# Engineering a helical minibinder against a Verrucomicrobiota protein

The target was an unannotated protein from Verrucomicrobiota, or possibly one domain of it: MSYSLVFTRLEIPADDELALRWVKNKFQAHYDDERAPHSIFQRLHDALVDRFPCLSTLPEHERDDAVWVDGPLINNFSHDLAIVAFHFTRVEDVMPFVVETALKVGCTVFDLQGMNVYRPKHDSRN

The starting design was a 65-residue minibinder: MLSDKAQIVVLRAEIMADHAYYVFKRAVKENPGNLEKIKKAKKAYIEDAEAAAQHVLDQIEKDNQ

Computed backbone of the complex, before any changes:
């Protein structure tokens, strides 16, 4: 069983239901999007696999210890959306790092199992 | 009639199930004829889809208490 997080670099509605409907609608296009990942998502991906190696780069005998349920991880990153899924038993050591890293690059995180939305802080210059 | 919270849980479950199925479809496309890998991918898809549906059931049970 896996634990899934969805990321977006786009601004989303503040209301949780509207935000989830927005993400659901975007997901139809996400899998068909042939554009390269946006540079923000490339940086997010690189930071994630630096800490937790991608399945596609691990020797076969080490793949059982990978946190990610599928690979290459970059294949789940599109221009506007990204999703990662990791083994449910690894939530306590993977989840805090992934959320912190996504927020640092300016992405919103949808925690699909925990029913949480983590939003990056906006630096207002007023 | 579903509660507001149950409606949100349904939307999240739909995203979870859609991604799980996409991962399975990719496994089939990338491993044509490899029944062992495809069967493993099928098992993973079914487990994730069942968990997504179970989240909906759990929320409905809470709403009915």
């Amino acid at each position: 069983m896996s634990y899934s997080l969805v990321f977006t670099r786009l601004e989303i509605p503040a209301d949780d239901e509207l935000a989830l409907r927005w993400v659901k609608n975007k997901f139809q296009a996400h899998y068909d999007d042939e554009r390269a990942p946006h540079s923000i998502f490339q940086r997010l991906h690189d930071a994630l696999v630096d800490r937790f190696p991608c399945l596609s780069t691990l020797p076969e005998h080490e793949r059982d210890d990978a946190v990610w349920v599928d690979g290459p991880l970059i294949n789940n990153f599109s221009h506007d959306l990204a999703i990662v899924a990791f083994h449910f038993t690894r939530v306590e050591d993977v989840m805090p790092f992934v959320v912190e890293t996504a927020l640092k690059v300016g992405c919103t995180v949808f925690d699909l199992q925990g029913m949480n939305v983590y939003r990056p802080k906006h630096d207002s210059r007023n | 009639m579903l509660s507001d919270k149950a409606q949100i849980v349904v939307l999240r479950a739909e995203i979870m199930a859609d991604h799980a199925y996409y991962v399975f479809k990719r496994a089939v496309k990338e491993n044509p004829g490899n029944l062992e890998k495809i069967k493993k991918a099928k098992k993973a898809y079914i487990e994730d889809a069942e968990a997504a549906a179970q989240h909906v059931l759990d929320q409905i049970e809470k709403d009915n208490q």

The site combined a nonpolar patch, formed by target Leu20, Phe27, Leu112 and Met115, with charged neighbors Glu17, Arg21 and Lys24. The binder's first helix crossed this patch and continued toward target Tyr31, Asp70 and Asn76, while its second helix reached target Met1 and Ser2.

All structures and changes in binding described here came from calculation, not experiment. Each variant was built on, and compared with, the best design so far, called the baseline.

## The first helix and the surface beneath it

The variant carrying L11E and M16I was predicted to bind better than the starting design. Binder Leu11 had rested against target Leu20 and Arg21, whereas Glu11 lay along Arg21 and Lys24 and formed a salt bridge with the arginine. Binder Ile16 kept the methionine's contact with target Leu112 but, in this model, missed Gln113. An acid beside two basic residues plausibly helped, although its effect could not be separated from that of M16I. Both substitutions entered the baseline.

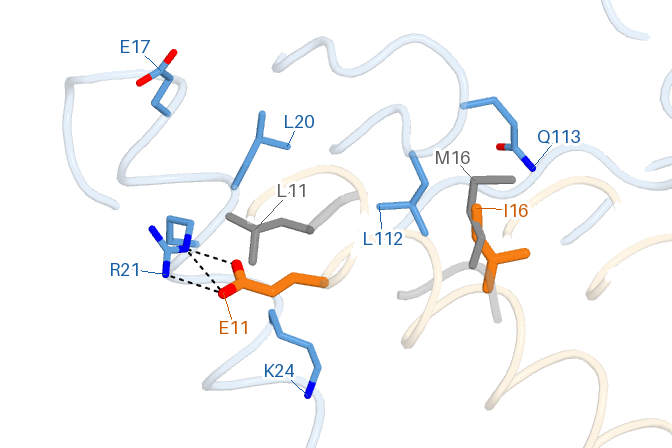
L11E and M16I near target Arg21, Lys24 and Leu112, with old side chains in gray, new ones in orange and target residues in blue. Here and below, any dashes link polar atoms that lie close in one sampled model; the discussion ignores those that don't recur across predictions.

Together, R12P and R26K underperformed in silico. Binder Arg12 had touched target Leu112 and Met115 and hydrogen-bonded to the backbone of Leu112 and Gln113; proline retained only nonpolar contact with Leu112. Binder Lys26 preserved the salt bridge to target Asp70 but lost the hydrogen bond to Asn76, and the bridge from binder Glu11 also disappeared. Proline, which lacks the amide hydrogen needed within a helix, was the likelier cause. Neither substitution was kept.

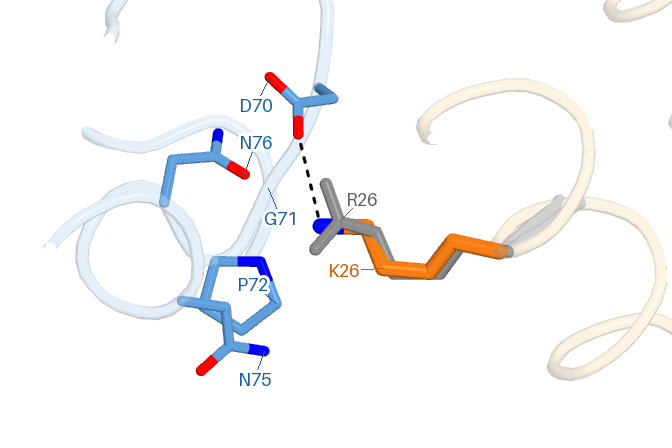
R26K beside target Asp70 and Asn76.

The pair V9I and I15V was predicted to weaken binding and was discarded. Binder position 9 met target Met115 with either side chain. At position 15, near the middle of the interface, valine still reached target Lys24, Phe27 and Leu112 but no longer Val23, suggesting that the shorter side chain filled the space less well. Binder Lys37 also came close to target Arg63, a possible source of repulsion.

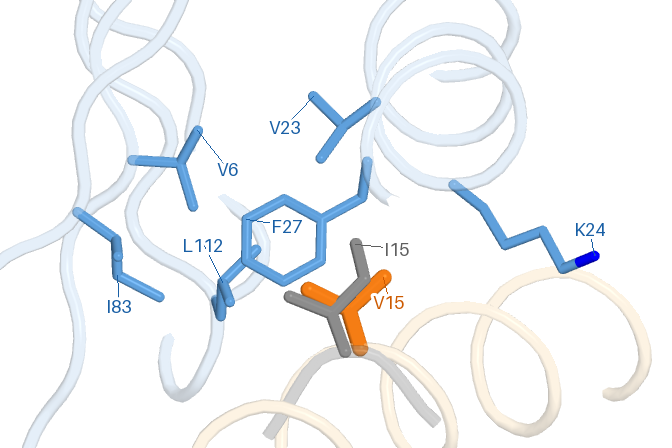
I15V among target Val23, Lys24, Phe27 and Leu112.

R12M, made alone, was predicted to strengthen binding greatly. Methionine gave up the arginine's hydrogen bonds to the target backbone and its contact with Met115, settling against target Leu20 and Leu112. Elsewhere, binder Ala51 regained a contact with target Met1, and binder Glu11 lay less closely against target Arg21. A charged group is costly to remove from water, and the hydrogen bonds had probably not repaid that cost on so nonpolar a surface. Met12 joined the baseline.

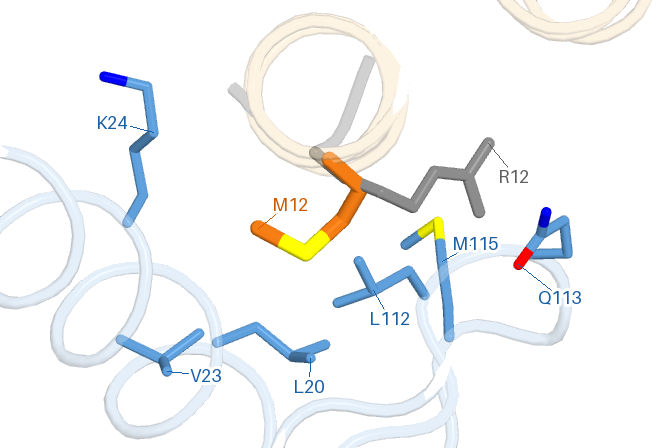
R12M near target Leu20, Leu112, Gln113 and Met115.

Combining I16L with Y22Q left predicted binding about the same. Binder Leu16 touched target Leu112 and Gln113, as isoleucine did in the current baseline, and binder Gln22 took the tyrosine's place against target Tyr31. Neither contact seemed to demand one exact side chain. Without a gain, the baseline stood.

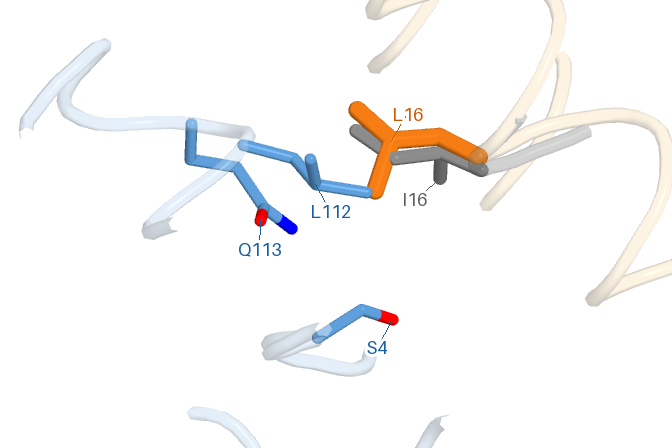
I16L beside target Ser4, Leu112 and Gln113.

The calculation was largely indifferent to E14Q with R26Q, and the pair was not adopted. Binder Glu14 had formed a salt bridge with target Lys24, which glutamine only grazed. Binder Gln26 lost both the bridge to target Asp70 and the hydrogen bond to Asn76. These interactions apparently added little, perhaps because water competes well for charged groups at an interface's edge.

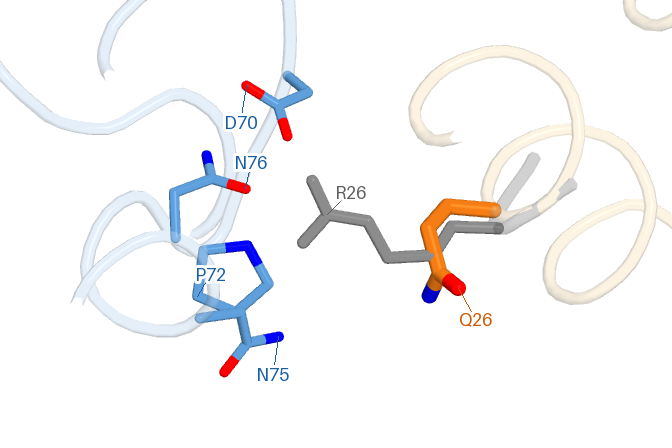
R26Q near target Asp70 and Asn76.

I8L with M12L was disfavored by the calculation. Binder Leu8 kept target Leu20, Arg21 and Met115 but lost Glu17, while binder Leu12 kept Leu20 and exchanged Leu112 for Met115. A hydrogen bond from binder Gln7 to target Arg21 also vanished. Since both replacements were nonpolar, the result suggested that shape mattered here as well as hydrophobicity, though it did not show at which position. The baseline retained Ile8 and Met12.

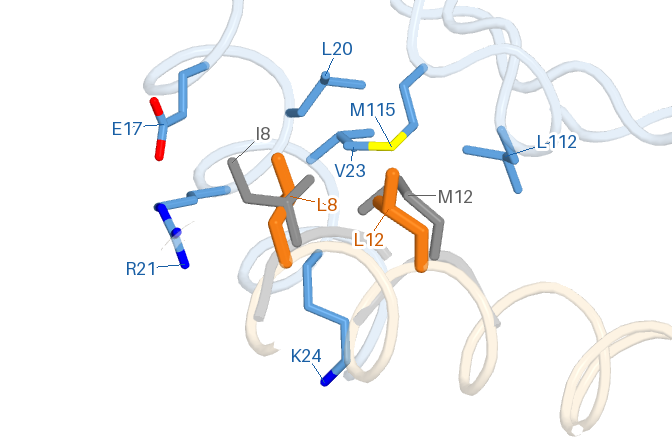
I8L and M12L near target Glu17, Leu20, Arg21, Leu112 and Met115.

A variant with I8V and R26E performed about as well as the baseline in silico and was set aside. Binder Val8, branched at the beta carbon like isoleucine, preserved the contacts with target Glu17, Leu20, Arg21 and Met115. Binder Glu26 made no lasting contact, abandoning target Asp70 and Asn76. Tolerance of even a charge reversal reinforced the inference that Arg26 contributed little.

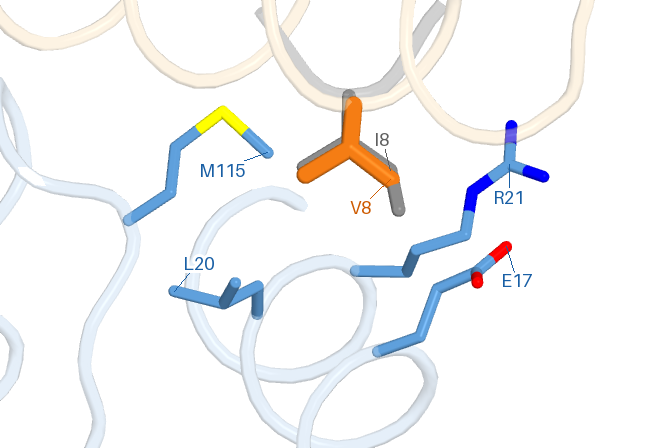
I8V among target Glu17, Leu20, Arg21 and Met115.

With K5Y and I15D, the design was predicted to bind far worse. Binder Lys5 had touched target Met115, and binder Ile15 had nestled against target Lys24, Phe27 and Leu112. The variant could not be placed reliably on the target, so its new contacts were unknown. Forcing a carboxylate into the nonpolar center was the most plausible cause, although the bulky tyrosine might have contributed. Both substitutions were rejected.

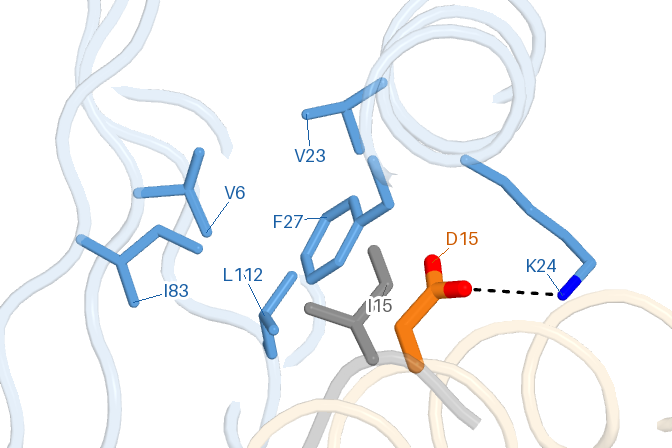
I15D with target Lys24, Phe27, Ile83 and Leu112.

## The target's loops and the binder's periphery

V23I with H55M outperformed the baseline in silico. Each position kept its partner: binder Ile23 lay against target Asp70, and binder Met55, on the second helix, against target Gln113. Binder His19 also gained close contact with target Tyr31. The more hydrophobic side chains may have fitted these loops more snugly, but the contacts did not reveal which substitution mattered. Both were carried forward.

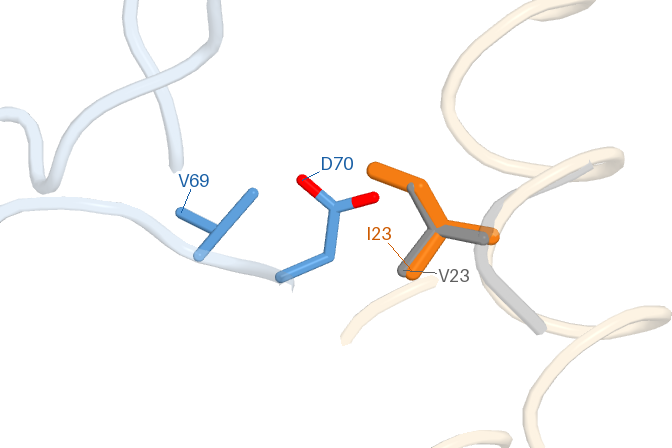
V23I beside target Val69 and Asp70.

K39E was expected neither to help nor to hurt. This position on the binder's second helix had no stable target partner with either charge, which probably explained the indifference. Lys39 stayed.

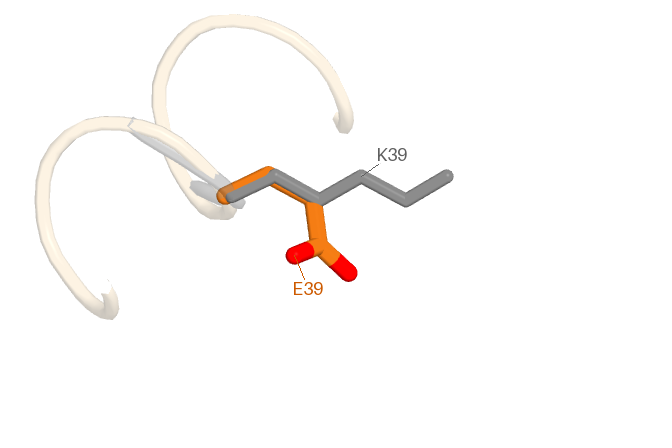
K39E, with no target residue close enough to be drawn.

Predicted binding changed little with D18G. Binder Asp18 had formed a salt bridge with target Lys24 in the starting design, but in this baseline it merely brushed Tyr31, as did glycine. There was evidently little contact to lose. Glycine, which generally destabilizes helices, was not adopted.

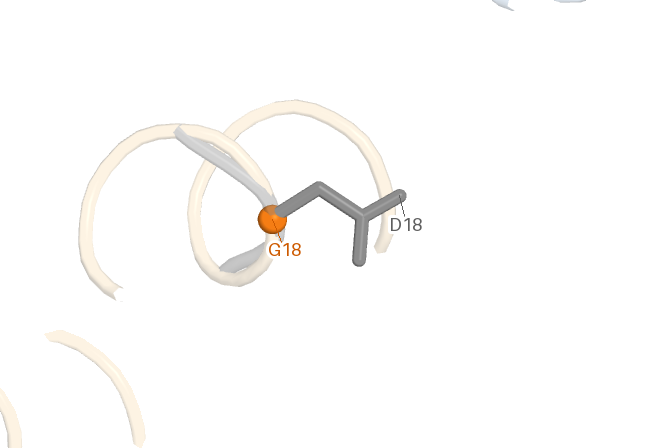
D18G, shown without target residues because none lay within drawing range.

The V28E variant came out about level with the baseline in silico and was not retained. Binder position 28, on the first helix, engaged the target neither as valine nor as glutamate, so the added charge presumably left the interface undisturbed.

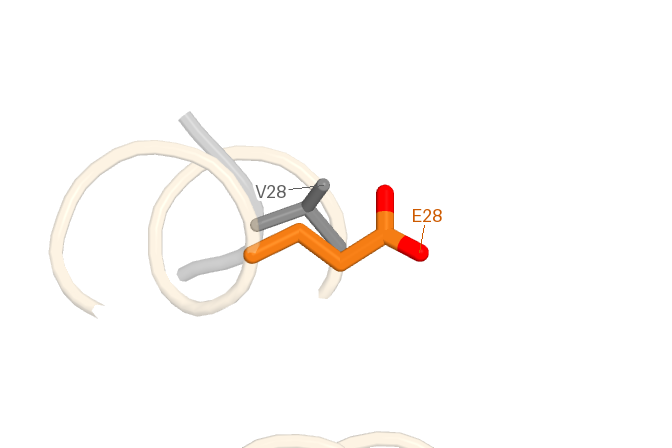
V28E, with the target too distant to appear.

## The target's amino terminus and the flanks of the nonpolar patch

D4P with A51S was neither favored nor disfavored by the calculation. Binder position 4 had no persistent target contact before or after, and binder Ser51 touched target Met1 as alanine had. Proline is usually easier to accommodate in a helix's first turn than in its interior, which may explain its tolerance here. The baseline was unchanged.

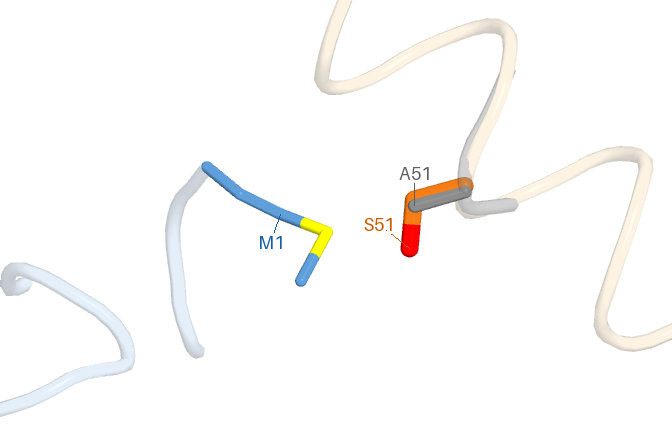
A51S beside target Met1.

Pairing V9A with A51S had no clear effect on predicted binding. Binder Ala9 still reached target Met115, and binder Ser51 again met target Met1. Binder Met55 and Glu11 gained contacts with target Met115 and Arg21, respectively, while binder Asp4 approached the like-charged target Glu17. These shifts were either minor or offsetting, and neither substitution was kept.

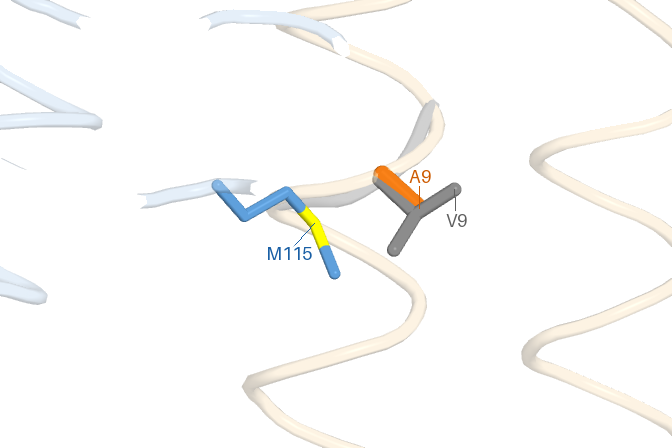
V9A beside target Met115.

The second-helix substitutions D48S and M55N were together expected to hurt binding. Binder Ser48 still hydrogen-bonded to target Ser2 but lost the aspartate's bond to that residue's backbone. Binder Asn55 scarcely reached target Gln113, and binder His19 lost its close fit against target Tyr31. A looser hold by the second helix was a reasonable explanation, with either substitution potentially responsible. The pair was dropped.

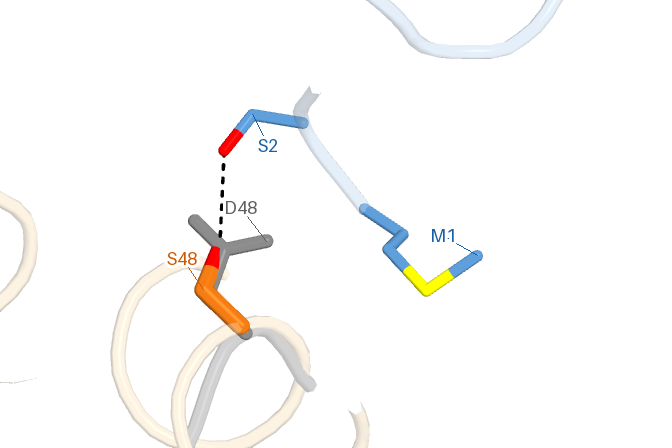
D48S near target Met1 and Ser2.

## The middle of the first helix

E11A was predicted to bind about as well as the baseline, which kept Glu11. Alanine maintained contact with target Lys24 but gave up the salt bridge to Arg21, and binder Asp4 again drew near target Glu17. The bridge therefore appeared dispensable in this background. The earlier predicted gain from L11E and M16I might instead have come from removing leucine or from introducing Ile16.

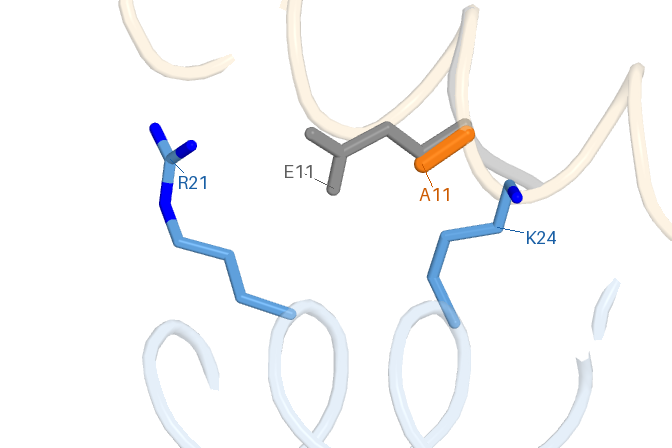
E11A beside target Arg21 and Lys24.

The combination of I15V and I23A underperformed in silico and was not kept. Binder Val15 retained contacts with target Lys24, Phe27 and Leu112, but binder Ala23 hardly reached target Asp70, and binder Met12 lost Leu112. Binder His19 traded its close fit against target Tyr31 for hydrogen bonds to Tyr31 and Asp70. Trimming both side chains probably loosened the fit. Both variants containing I15V had been disfavored, implicating it, although it was never tested alone.

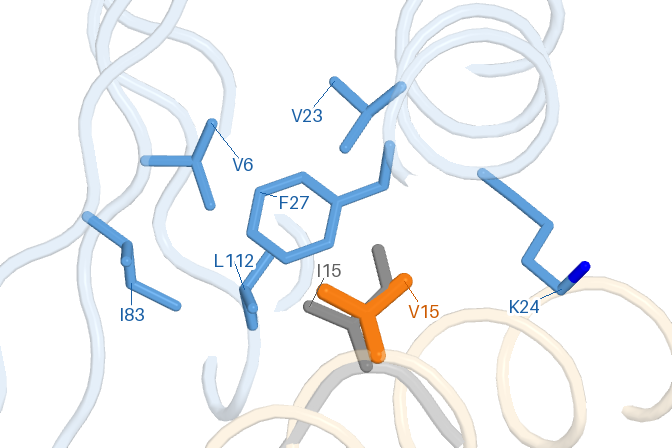
I15V near target Lys24, Phe27 and Leu112.

## What the target wants from a binder

The best design carried L11E, R12M, M16I, V23I and H55M and was predicted to bind far better than the start. Its sequence was: MLSDKAQIVVEMAEIIADHAYYIFKRAVKENPGNLEKIKKAKKAYIEDAEAAAQMVLDQIEKDNQ

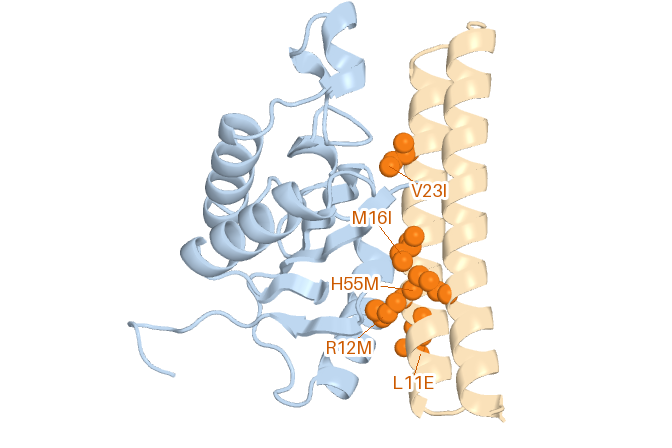
The final complex, with the target in pale blue, the binder in pale orange and side chains that differ from the start as orange spheres.

In this confidently modelled interface, binder Ile8, Met12, Ile15 and Ile16 formed a nonpolar face over target Leu20, Phe27, Leu112 and Met115. The clearest preference in the predictions was for flexible, uncharged methionine over arginine at position 12. Paired substitutions gave less direct support for isoleucine at binder position 15, a beta-branched residue at 8, either isoleucine or leucine at 16, and substantial nonpolar side chains at 23 and 55. They were also consistent with keeping binder Asp48 to hydrogen-bond with target Ser2. Binder His19 contacted target Tyr31, Asn76 and Ile83 but was never varied.

The predictions were largely indifferent to the salt bridges from binder positions 11, 14 and 26, and to substitutions away from the target. They disfavored variants that placed proline or leucine at 12, shortened or charged position 15, or combined small polar residues at 48 and 55. Overall, they favored an unbroken helix with closely fitting nonpolar side chains and no charge at the center of its binding face.